# Side-chain replacements in a nanobody against a DUF3293 protein

The target is a DUF3293 domain-containing protein from Pseudomonadota.

Target sequence: MTQTEIPPDKISAYLATDYRAGGGPDALVMRIGQHSPELLSLYQNTGSNCALFITAFNPLGQKRDDAANEAAHARLEEGLRAVTYHLIEGEGADAAGKWPAERSYLALGIDADVARELGRLFEQDAVVWIGKDAVPQLLLLR

Starting nanobody, numbered sequentially along the chain: QVQLQESGGGLVQPGGSLRLSCAASGTGANLNAMGWYRQAPGKERELVASIIGSSLIKYAESVEGRFTISRDNVKNTLYLQMNSLKPEDTAMYYCRDFKRGSWGQGTQVTVSS

Backbone model:
């Protein structure tokens, strides 16, 4: 039984989110619990077997102004480039369009404990981590 | 091809101090994204301190205020200064390069009265 401080409605929102990486018609779109053949292909092409999907927007789940979010996004990029050879810009988006998309990154080659560390450093309630099976999972950090 | 070697472990009394070193060598070695882990007998390995890029430093709650991670990029050596040591700090300590995935072989720290 997982104990968490994160409200059930927020957990449900994570599960309902489209996690998109890359631009245009070739963008990867992932969902928690669903196998991603496109990510598996990306693993093969890059020699990776795990990945982290993470945002710096709205830390602690609290809405912030656009300038603060963009500054945090830039700090996140700097941190991620220190830990990965392959970084792809993306976004987490509500499939129903109820919430503004949150700019994000997909970082390849990040194991789960480094993924948790990065999520905590950027004060996120959760991050999405994908192991070698290419099935995204939600890592709860609180 | 990155090789990491820890040193500086040993036996120390509660309240004492140790400074661990982790020397990095080999092709592509640098200290840009590093962590110190520890593993006590019968427990999982845990991250106790990390330093990523120029300013992202984080400590486990159990060691915050007592341990300090630092690095010397000229000597290519990562350090863990451990002060106010407690028996629960007893563990094998490992350094890790996050980007290259390399681990050191470990150095034993034993805190016992």
């Amino acid at each position: 039984m997982t104990q968490t401080e994160i409200p059930p409605d927020k957990i449900s929102a994570y599960l309902a989110t489209d996690y998109r990486a890359g631009g245009g018609p070739d963008a990867l779109v992932m969902r928690i619990g669903q196998h991603s053949p496109e990510l598996l292909s990306l693993y093969q092409n890059t020699g990776s077997n795990c990945a982290l999907f993470i945002t710096a927007f709205n830390p602690l789940g609290q809405k912030r102004d656009d300038a603060a979010n963009e500054a945090a996004h830039a700090r996140l990029e700097e941190g991620l480039r220190a830990v990965t050879y392959h970084l792809i810009e993306g976004e987490g988006a509500d499939a129903a369009g109820k919430w503004p998309a949150e700019r994000s990154y997909l970082a390849l080659g990040i194991d789960a404990d480094v993924a948790r560390e990065l999520g905590r450093l950027f004060e996120q309630d959760a991050v999405v981590w994908i192991g070698k099976d290419a099935v995204p999972q939600l890592l709860l950090l609180r | 091809q990155v090789q990491l070697q820890e040193s500086g472990g040993g036996l120390v009394q509660p309240g004492g101090s140790l400074r661990l070193s982790c020397a990095a060598s080999g092709t592509g070695a640098n200290l840009n994204a590093m962590g110190w882990y520890r593993q006590a007998p019968g427990k999982e390995r845990e991250l106790v301190a990390s330093i990523i890029g120029s300013s992202l430093i984080k400590y486990a709650e159990s060691v915050e205020g007592r341990f300090t991670i630092s690095r010397d990029n000229v000597k290519n050596t990562l350090y863990l200064q451990m002060n106010s040591l407690k028996p629960e700090d007893t563990a094998m300590y490992y350094c890790r390069d996050f980007k290259r995935g390399s681990w050191g072989q470990g150095t034993q720290v034993t805190v016992s009265s």

All structures and binding effects described here come from computation rather than measurement.

## Trial 1: K99R

Replacing K99 in the binder's CDR3 with arginine is predicted to diminish binding relative to the starting design, the initial reference. The lysine donates a hydrogen bond to the backbone of target R81 and lies against target V83, T84 and Y85, where a helix gives way to a loop. Arginine keeps V83 and Y85 but loses T84 and the hydrogen bond. The charge is unchanged, so the broader guanidinium group probably fits this site less well.

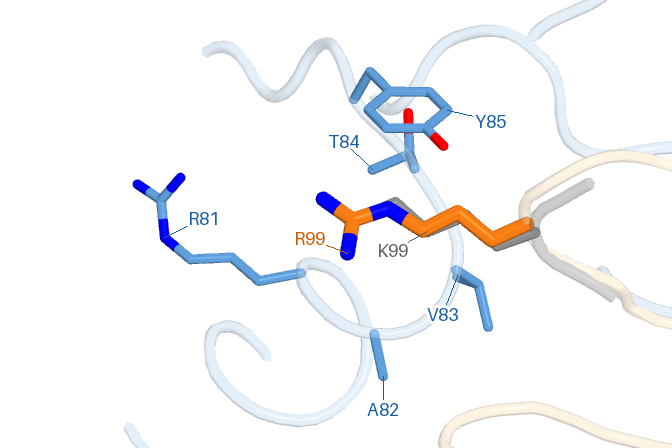
Binder K99R beside target R81, A82, V83, T84 and Y85, with the old side chain in gray, the new one in orange and target residues in blue. Throughout, dashed lines are the polar contacts of just the one model drawn; a bond that most other predictions lack is treated as absent in the text.

## Trial 2: N32L

N32L, in CDR1, is predicted to be highly damaging to this reference. The asparagine only grazes target A82, yet with leucine the nanobody cannot be placed reliably on the target. So marginal a contact does not explain so large an effect.

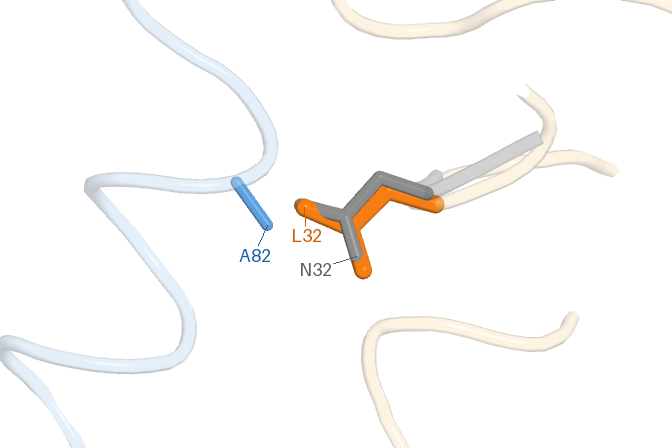
Binder N32L with target A82.

## Trial 3: L56I/I57F/K99E

Together, these replacements are predicted to diminish binding sharply, and no dependable complex emerges. In the reference, CDR2 residue L56 rests against target F122, while binder I57 just reaches target L121. Glutamate at binder position 99 cannot donate the hydrogen bond that lysine makes to the target backbone. That is a plausible liability, but its effect cannot be separated from the CDR2 changes.

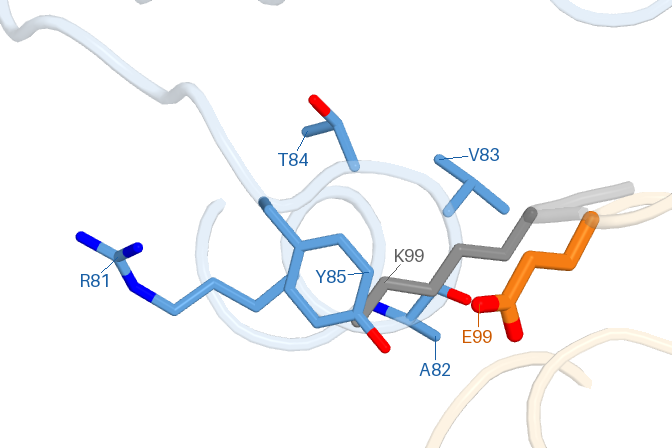
Binder K99E with target R81, A82, V83, T84 and Y85.

## Trial 4: L56Q

Glutamine at CDR2 position 56 is predicted to be severely damaging. It contacts target L121 instead of F122, and binder K58 loses its own contact with L121. Binder K99 picks up target A82, without rescuing the design. The likely lesson is that the aromatic ring of F122 is better covered by a hydrocarbon side chain than by a polar amide.

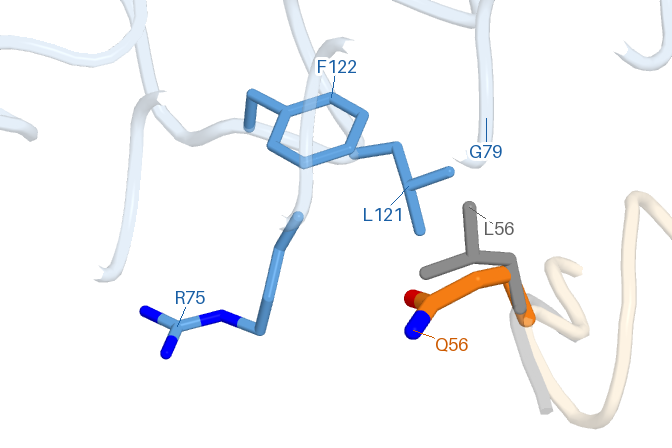
Binder L56Q with target R75, G79, L121 and F122.

## Trial 5: N32F/R96K/K99W

This combination is predicted to diminish binding greatly, leaving the orientation of the nanobody uncertain. It puts an aromatic ring in CDR1 near target A82, shortens the CDR3 residue that forms a salt bridge with target D111, and removes the lysine that bonds to the backbone of target R81. Any of these could contribute.

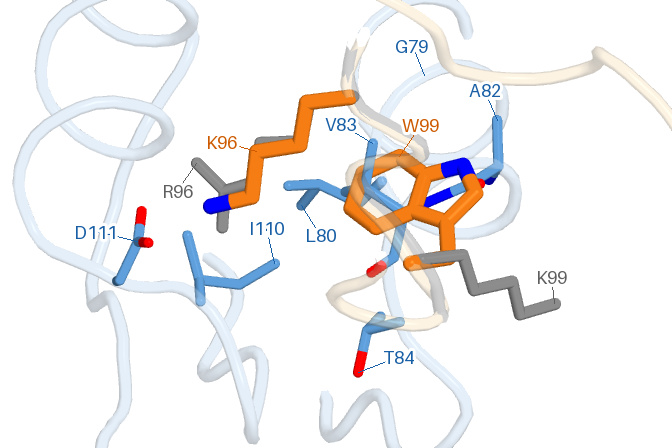
Binder K99W and R96K, with the variant laid onto the earlier design's pose, beside target G79, L80, A82, V83, T84, I110 and D111.

## Trial 6: I57L

Though conservative, I57L in CDR2 is predicted to be damaging. Both isomers make only glancing contact with target L121, and binder K99 gains a contact with target A82. These contacts do not account for the loss. One possibility is that β-branched isoleucine better supports the local backbone conformation.

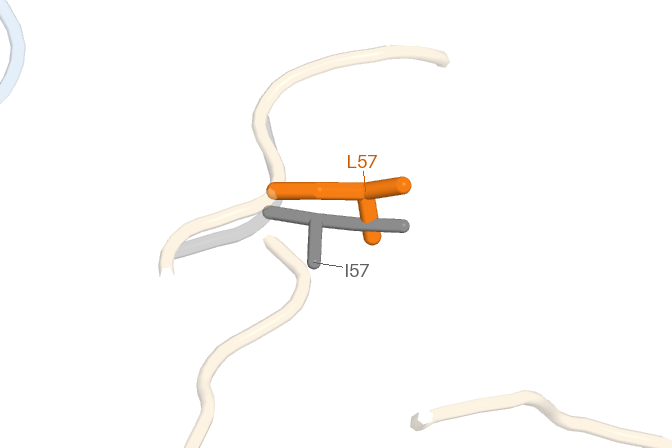
Binder I57L, with no target residue close enough to be drawn.

## Trial 7: K58R

K58R is predicted to boost binding substantially, and it becomes the new reference. In CDR2, lysine lies against E117 and L121 on a target helix. Arginine keeps these contacts, forms a salt bridge with E117 and extends to target R120. Elsewhere, binder L56 gains target L121 and binder K99 gains target A82. The salt bridge and added packing appear to outweigh any repulsion from the positive charge of R120.

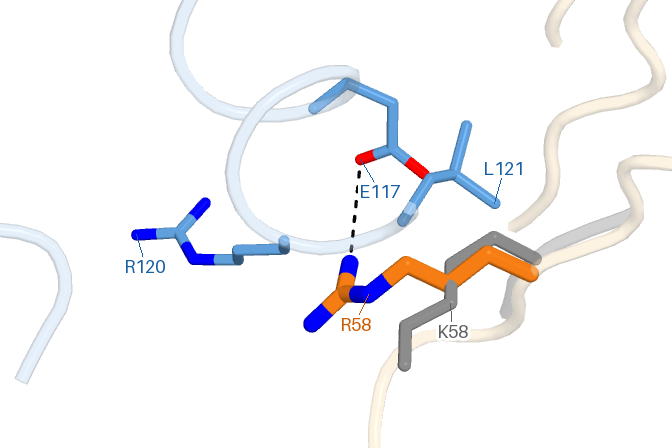
Binder K58R with target E117, R120 and L121.

## Trial 8: N32L

With R58 present, N32L is predicted to be tolerated, leaving the reference unchanged. Leucine skims target A82 just as asparagine does. The same replacement was highly damaging in trial 2, so its effect depends on the background. The arginine may stabilize the modelled binding mode enough to absorb a change in CDR1.

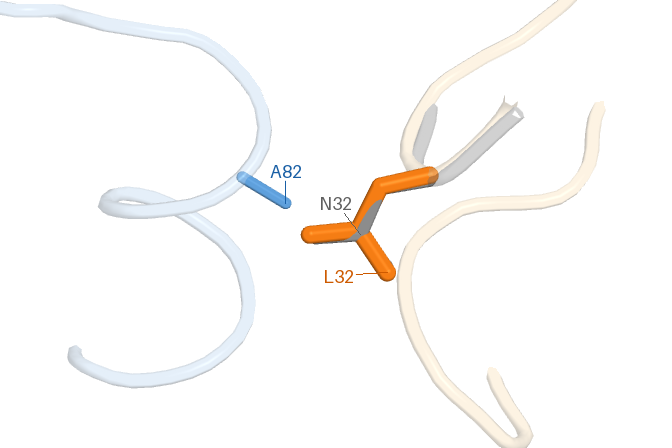
Binder N32L with target A82.

## Trial 9: R100L

Little change in binding is predicted for R100L in CDR3, and it is not carried forward. Arginine only brushes target Y85, whereas leucine settles against it, and binder I52 gains a contact with target L118. Additional hydrophobic contact evidently need not improve a design, and the positive charge at this position seems dispensable.

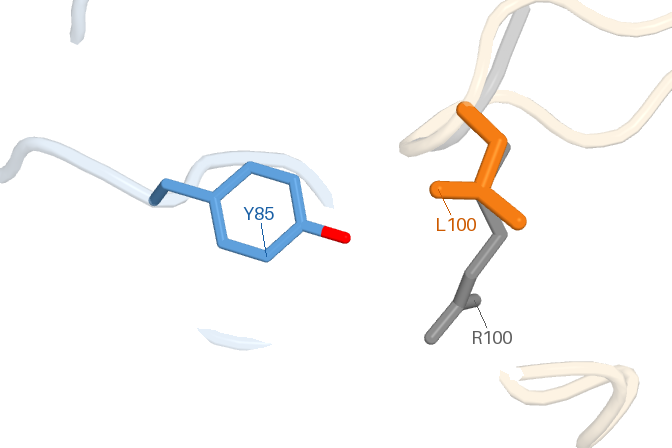
Binder R100L with target Y85.

## Trial 10: F98Q

F98Q is predicted to diminish binding. The CDR3 phenylalanine spans target V83 and V114, which lie on separate helical segments; glutamine retains only V114. The binder also loses its hold on target D113, including the hydrogen bond and packing from framework Y37 and a salt bridge from R96. The ring therefore seems both to cover a hydrophobic patch and to support neighboring polar interactions.

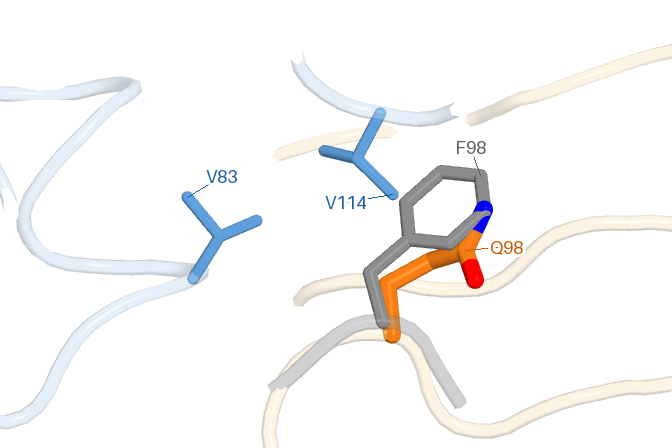
Binder F98Q with target V83 and V114.

## Trial 11: S55N

At CDR2 position 55, asparagine is predicted to be tolerated, with no gain over the reference. Neither it nor serine makes a persistent contact with the target, so exchanging these small polar residues probably matters little. The serine is kept.

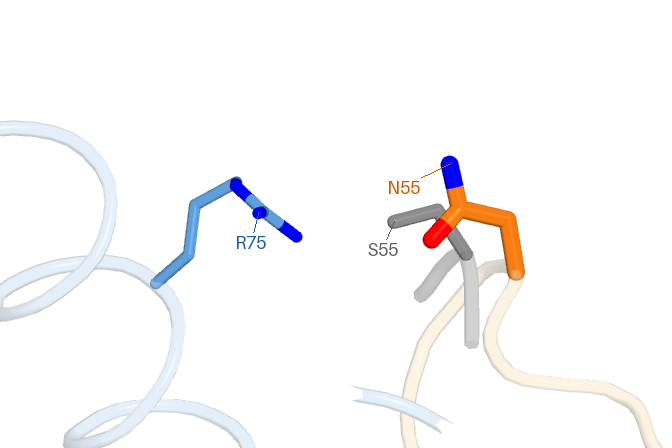
Binder S55N with target R75.

## Trial 12: A33R

Introducing arginine at CDR1 position 33 is predicted to be damaging. Like alanine, it contacts target A82, but binder K99 now loses that residue. A new hydrogen bond from binder R100 to target Y85 and contact between binder I52 and target L118 do not compensate. A long, charged side chain may be hard to accommodate against this small nonpolar surface.

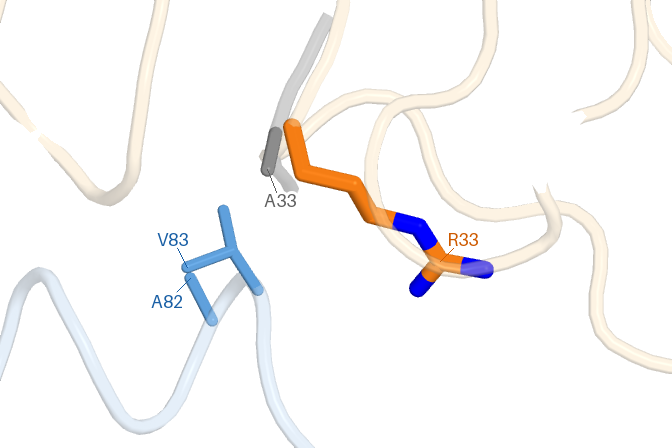
Binder A33R with target A82 and V83.

## Trial 13: A33S/S54H/K99I

These replacements are predicted to be strongly damaging as a set, and the model finds no reliable binding mode. Serine adds polarity in CDR1 beside target A82, histidine adds bulk in CDR2 near target E78, and isoleucine in CDR3 cannot hydrogen-bond through its side chain to target R81. Losing K99 again accompanies a poor result, although its share of the effect is unknown.

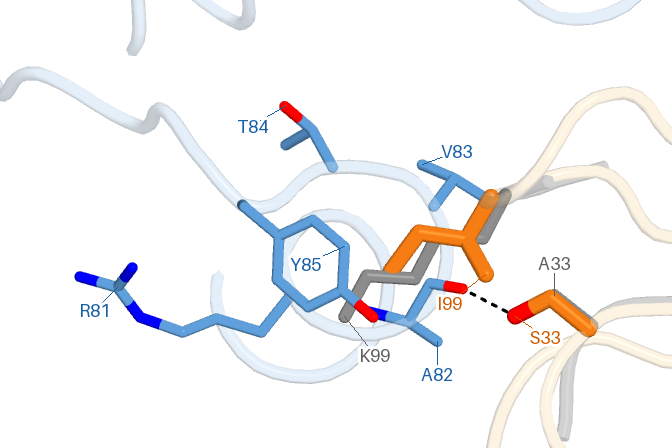
Binder K99I and A33S with target R81, A82, V83, T84 and Y85.

## Trial 14: L31V/N32Y/R58S

L31V/N32Y/R58S is predicted to be tolerated, and the reference stands. Neither new CDR1 residue contacts the target consistently. Binder S58 gives up the salt bridge to target E117 and the proximity to target R120, but hydrogen-bonds to E117 and still meets target L121. Binder S50 loses its own bond to E117, while binder I52 gains target L118. Arginine is thus not essential in this combination, perhaps because the lost attraction is offset by relief from repulsion.

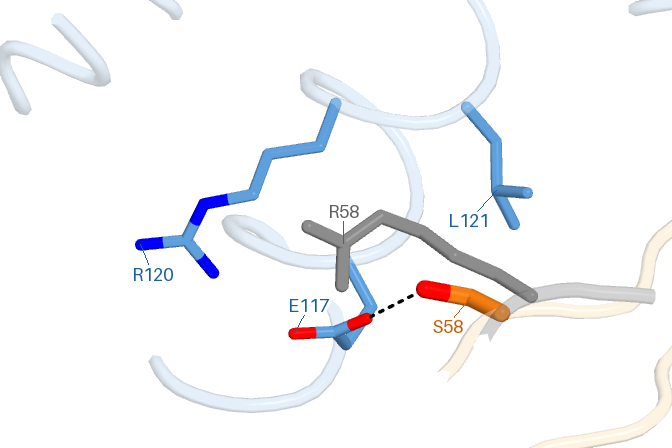
Binder R58S with target E117, R120 and L121.

## Trial 15: L31V/N32L/R58G

This set is predicted to be advantageous, and all three replacements enter the reference. In CDR1, V31 makes no lasting target contact and L32 only grazes target A82. Glycine 58 in CDR2 has just slight contact with target E117 and L121, with neither the salt bridge nor the like charge beside target R120. Binder L56 loses target L121, and binder I52 gains target L118.

The contacts offer no clear explanation, since the L118 contact also appears in variants that bring no gain. Unlike in trial 14, binder S50 keeps its hydrogen bond to E117, and glycine may allow CDR2 to settle differently. No single replacement can be credited.

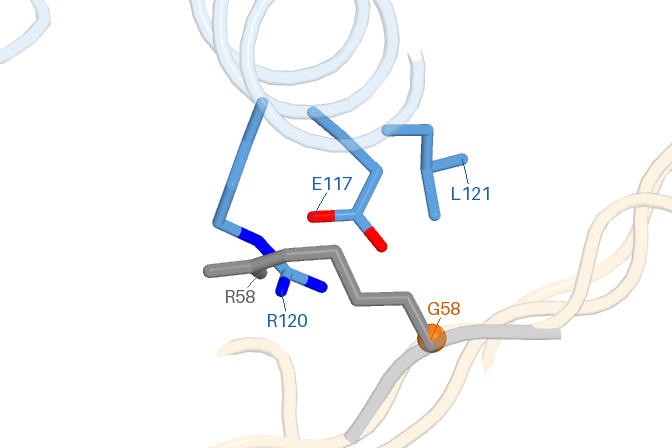
Binder R58G with target E117, R120 and L121.

## Trial 16: I52G/G53N/L56Q

Changing these CDR2 residues together is predicted to diminish binding drastically, with no trustworthy placement of the nanobody. I52G removes the side chain that covers target G79, V83 and L118. G53N adds bulk near target A82, and L56Q repeats the damaging replacement at target F122 from trial 4. Loss of hydrophobic packing is a likely cause, though the individual effects are unresolved.

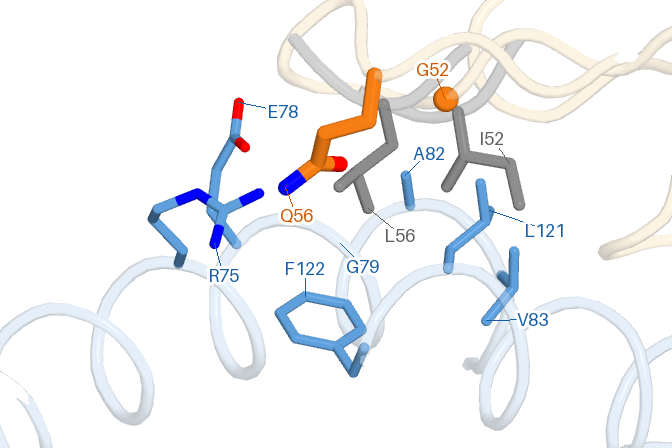
Binder L56Q and I52G, with the variant laid onto the earlier design's pose, beside target R75, E78, G79, A82, V83, L121 and F122.

## Trial 17: S55K/L56M/Y59S

S55K/L56M/Y59S, also in CDR2, is predicted to be very damaging. Methionine keeps target F122 and adds L121. Binder K55 loses serine's faint contact with target R75, while binder S59 lightly touches target E117, which tyrosine did not consistently reach. These small shifts do not explain the result. Repulsion between K55 and R75, or loss of structural support from Y59, might contribute.

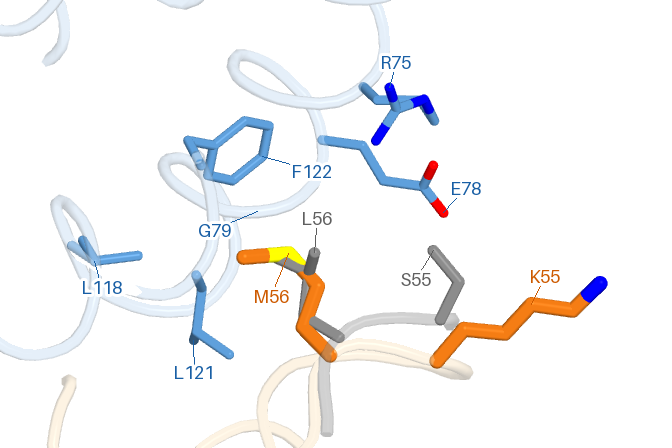
Binder L56M and S55K with target R75, E78, G79, L118, L121 and F122.

## The resulting design and what the target favors

The best design is that of trial 15, which differs from the start by L31V/N32L/K58G. Its interface is modelled with confidence, and it is predicted to bind far better than the starting nanobody.

Final sequence: QVQLQESGGGLVQPGGSLRLSCAASGTGANVLAMGWYRQAPGKERELVASIIGSSLIGYAESVEGRFTISRDNVKNTLYLQMNSLKPEDTAMYYCRDFKRGSWGQGTQVTVSS

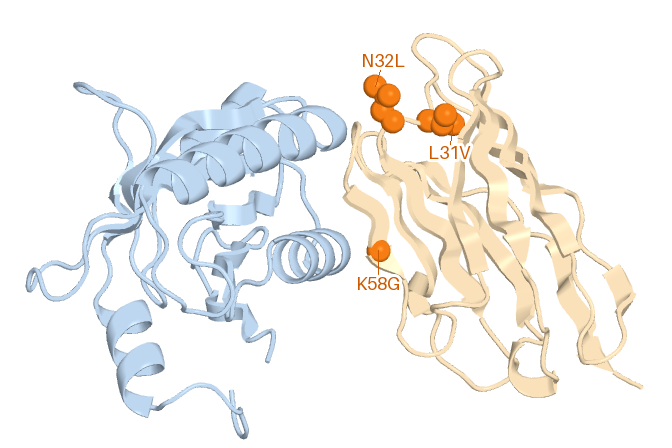
The final complex, with the target in pale blue, the binder in pale orange and side chains that differ from the start as orange spheres.

The predictions favor hydrophobic coverage of the target's helices. Binder F98 spans target V83 and V114, binder L56 meets target F122, and binder I52 covers target G79, V83 and L118. Single replacements support an aromatic ring at 98 and leucine at 56 over glutamine; I52 is changed only in combination. Alanine at binder position 33 suits target A82 and V83 better than arginine does, and isoleucine is preferred to leucine at 57.

Polar groups complete the modelled interface. Lysine at binder position 99 bonds to the backbone of target R81, and even arginine is a poorer substitute. Binder R96 pairs with target D111 and D113, while binder Y37, S50 and S54 hydrogen-bond to target D113, E117 and E78, respectively. Binder L47 also lies against E117. None of these last five binder residues is tested alone.

Binder position 58 admits different solutions: arginine is strongly favored over lysine, yet glycine serves in the best design alongside V31 and L32. Positions 55 and 100 accept the single replacements tried, while the effect of leucine at 32 depends on context. The predictions argue against losing K99, making positions 56 or 98 polar, or crowding position 33 with a large charged side chain.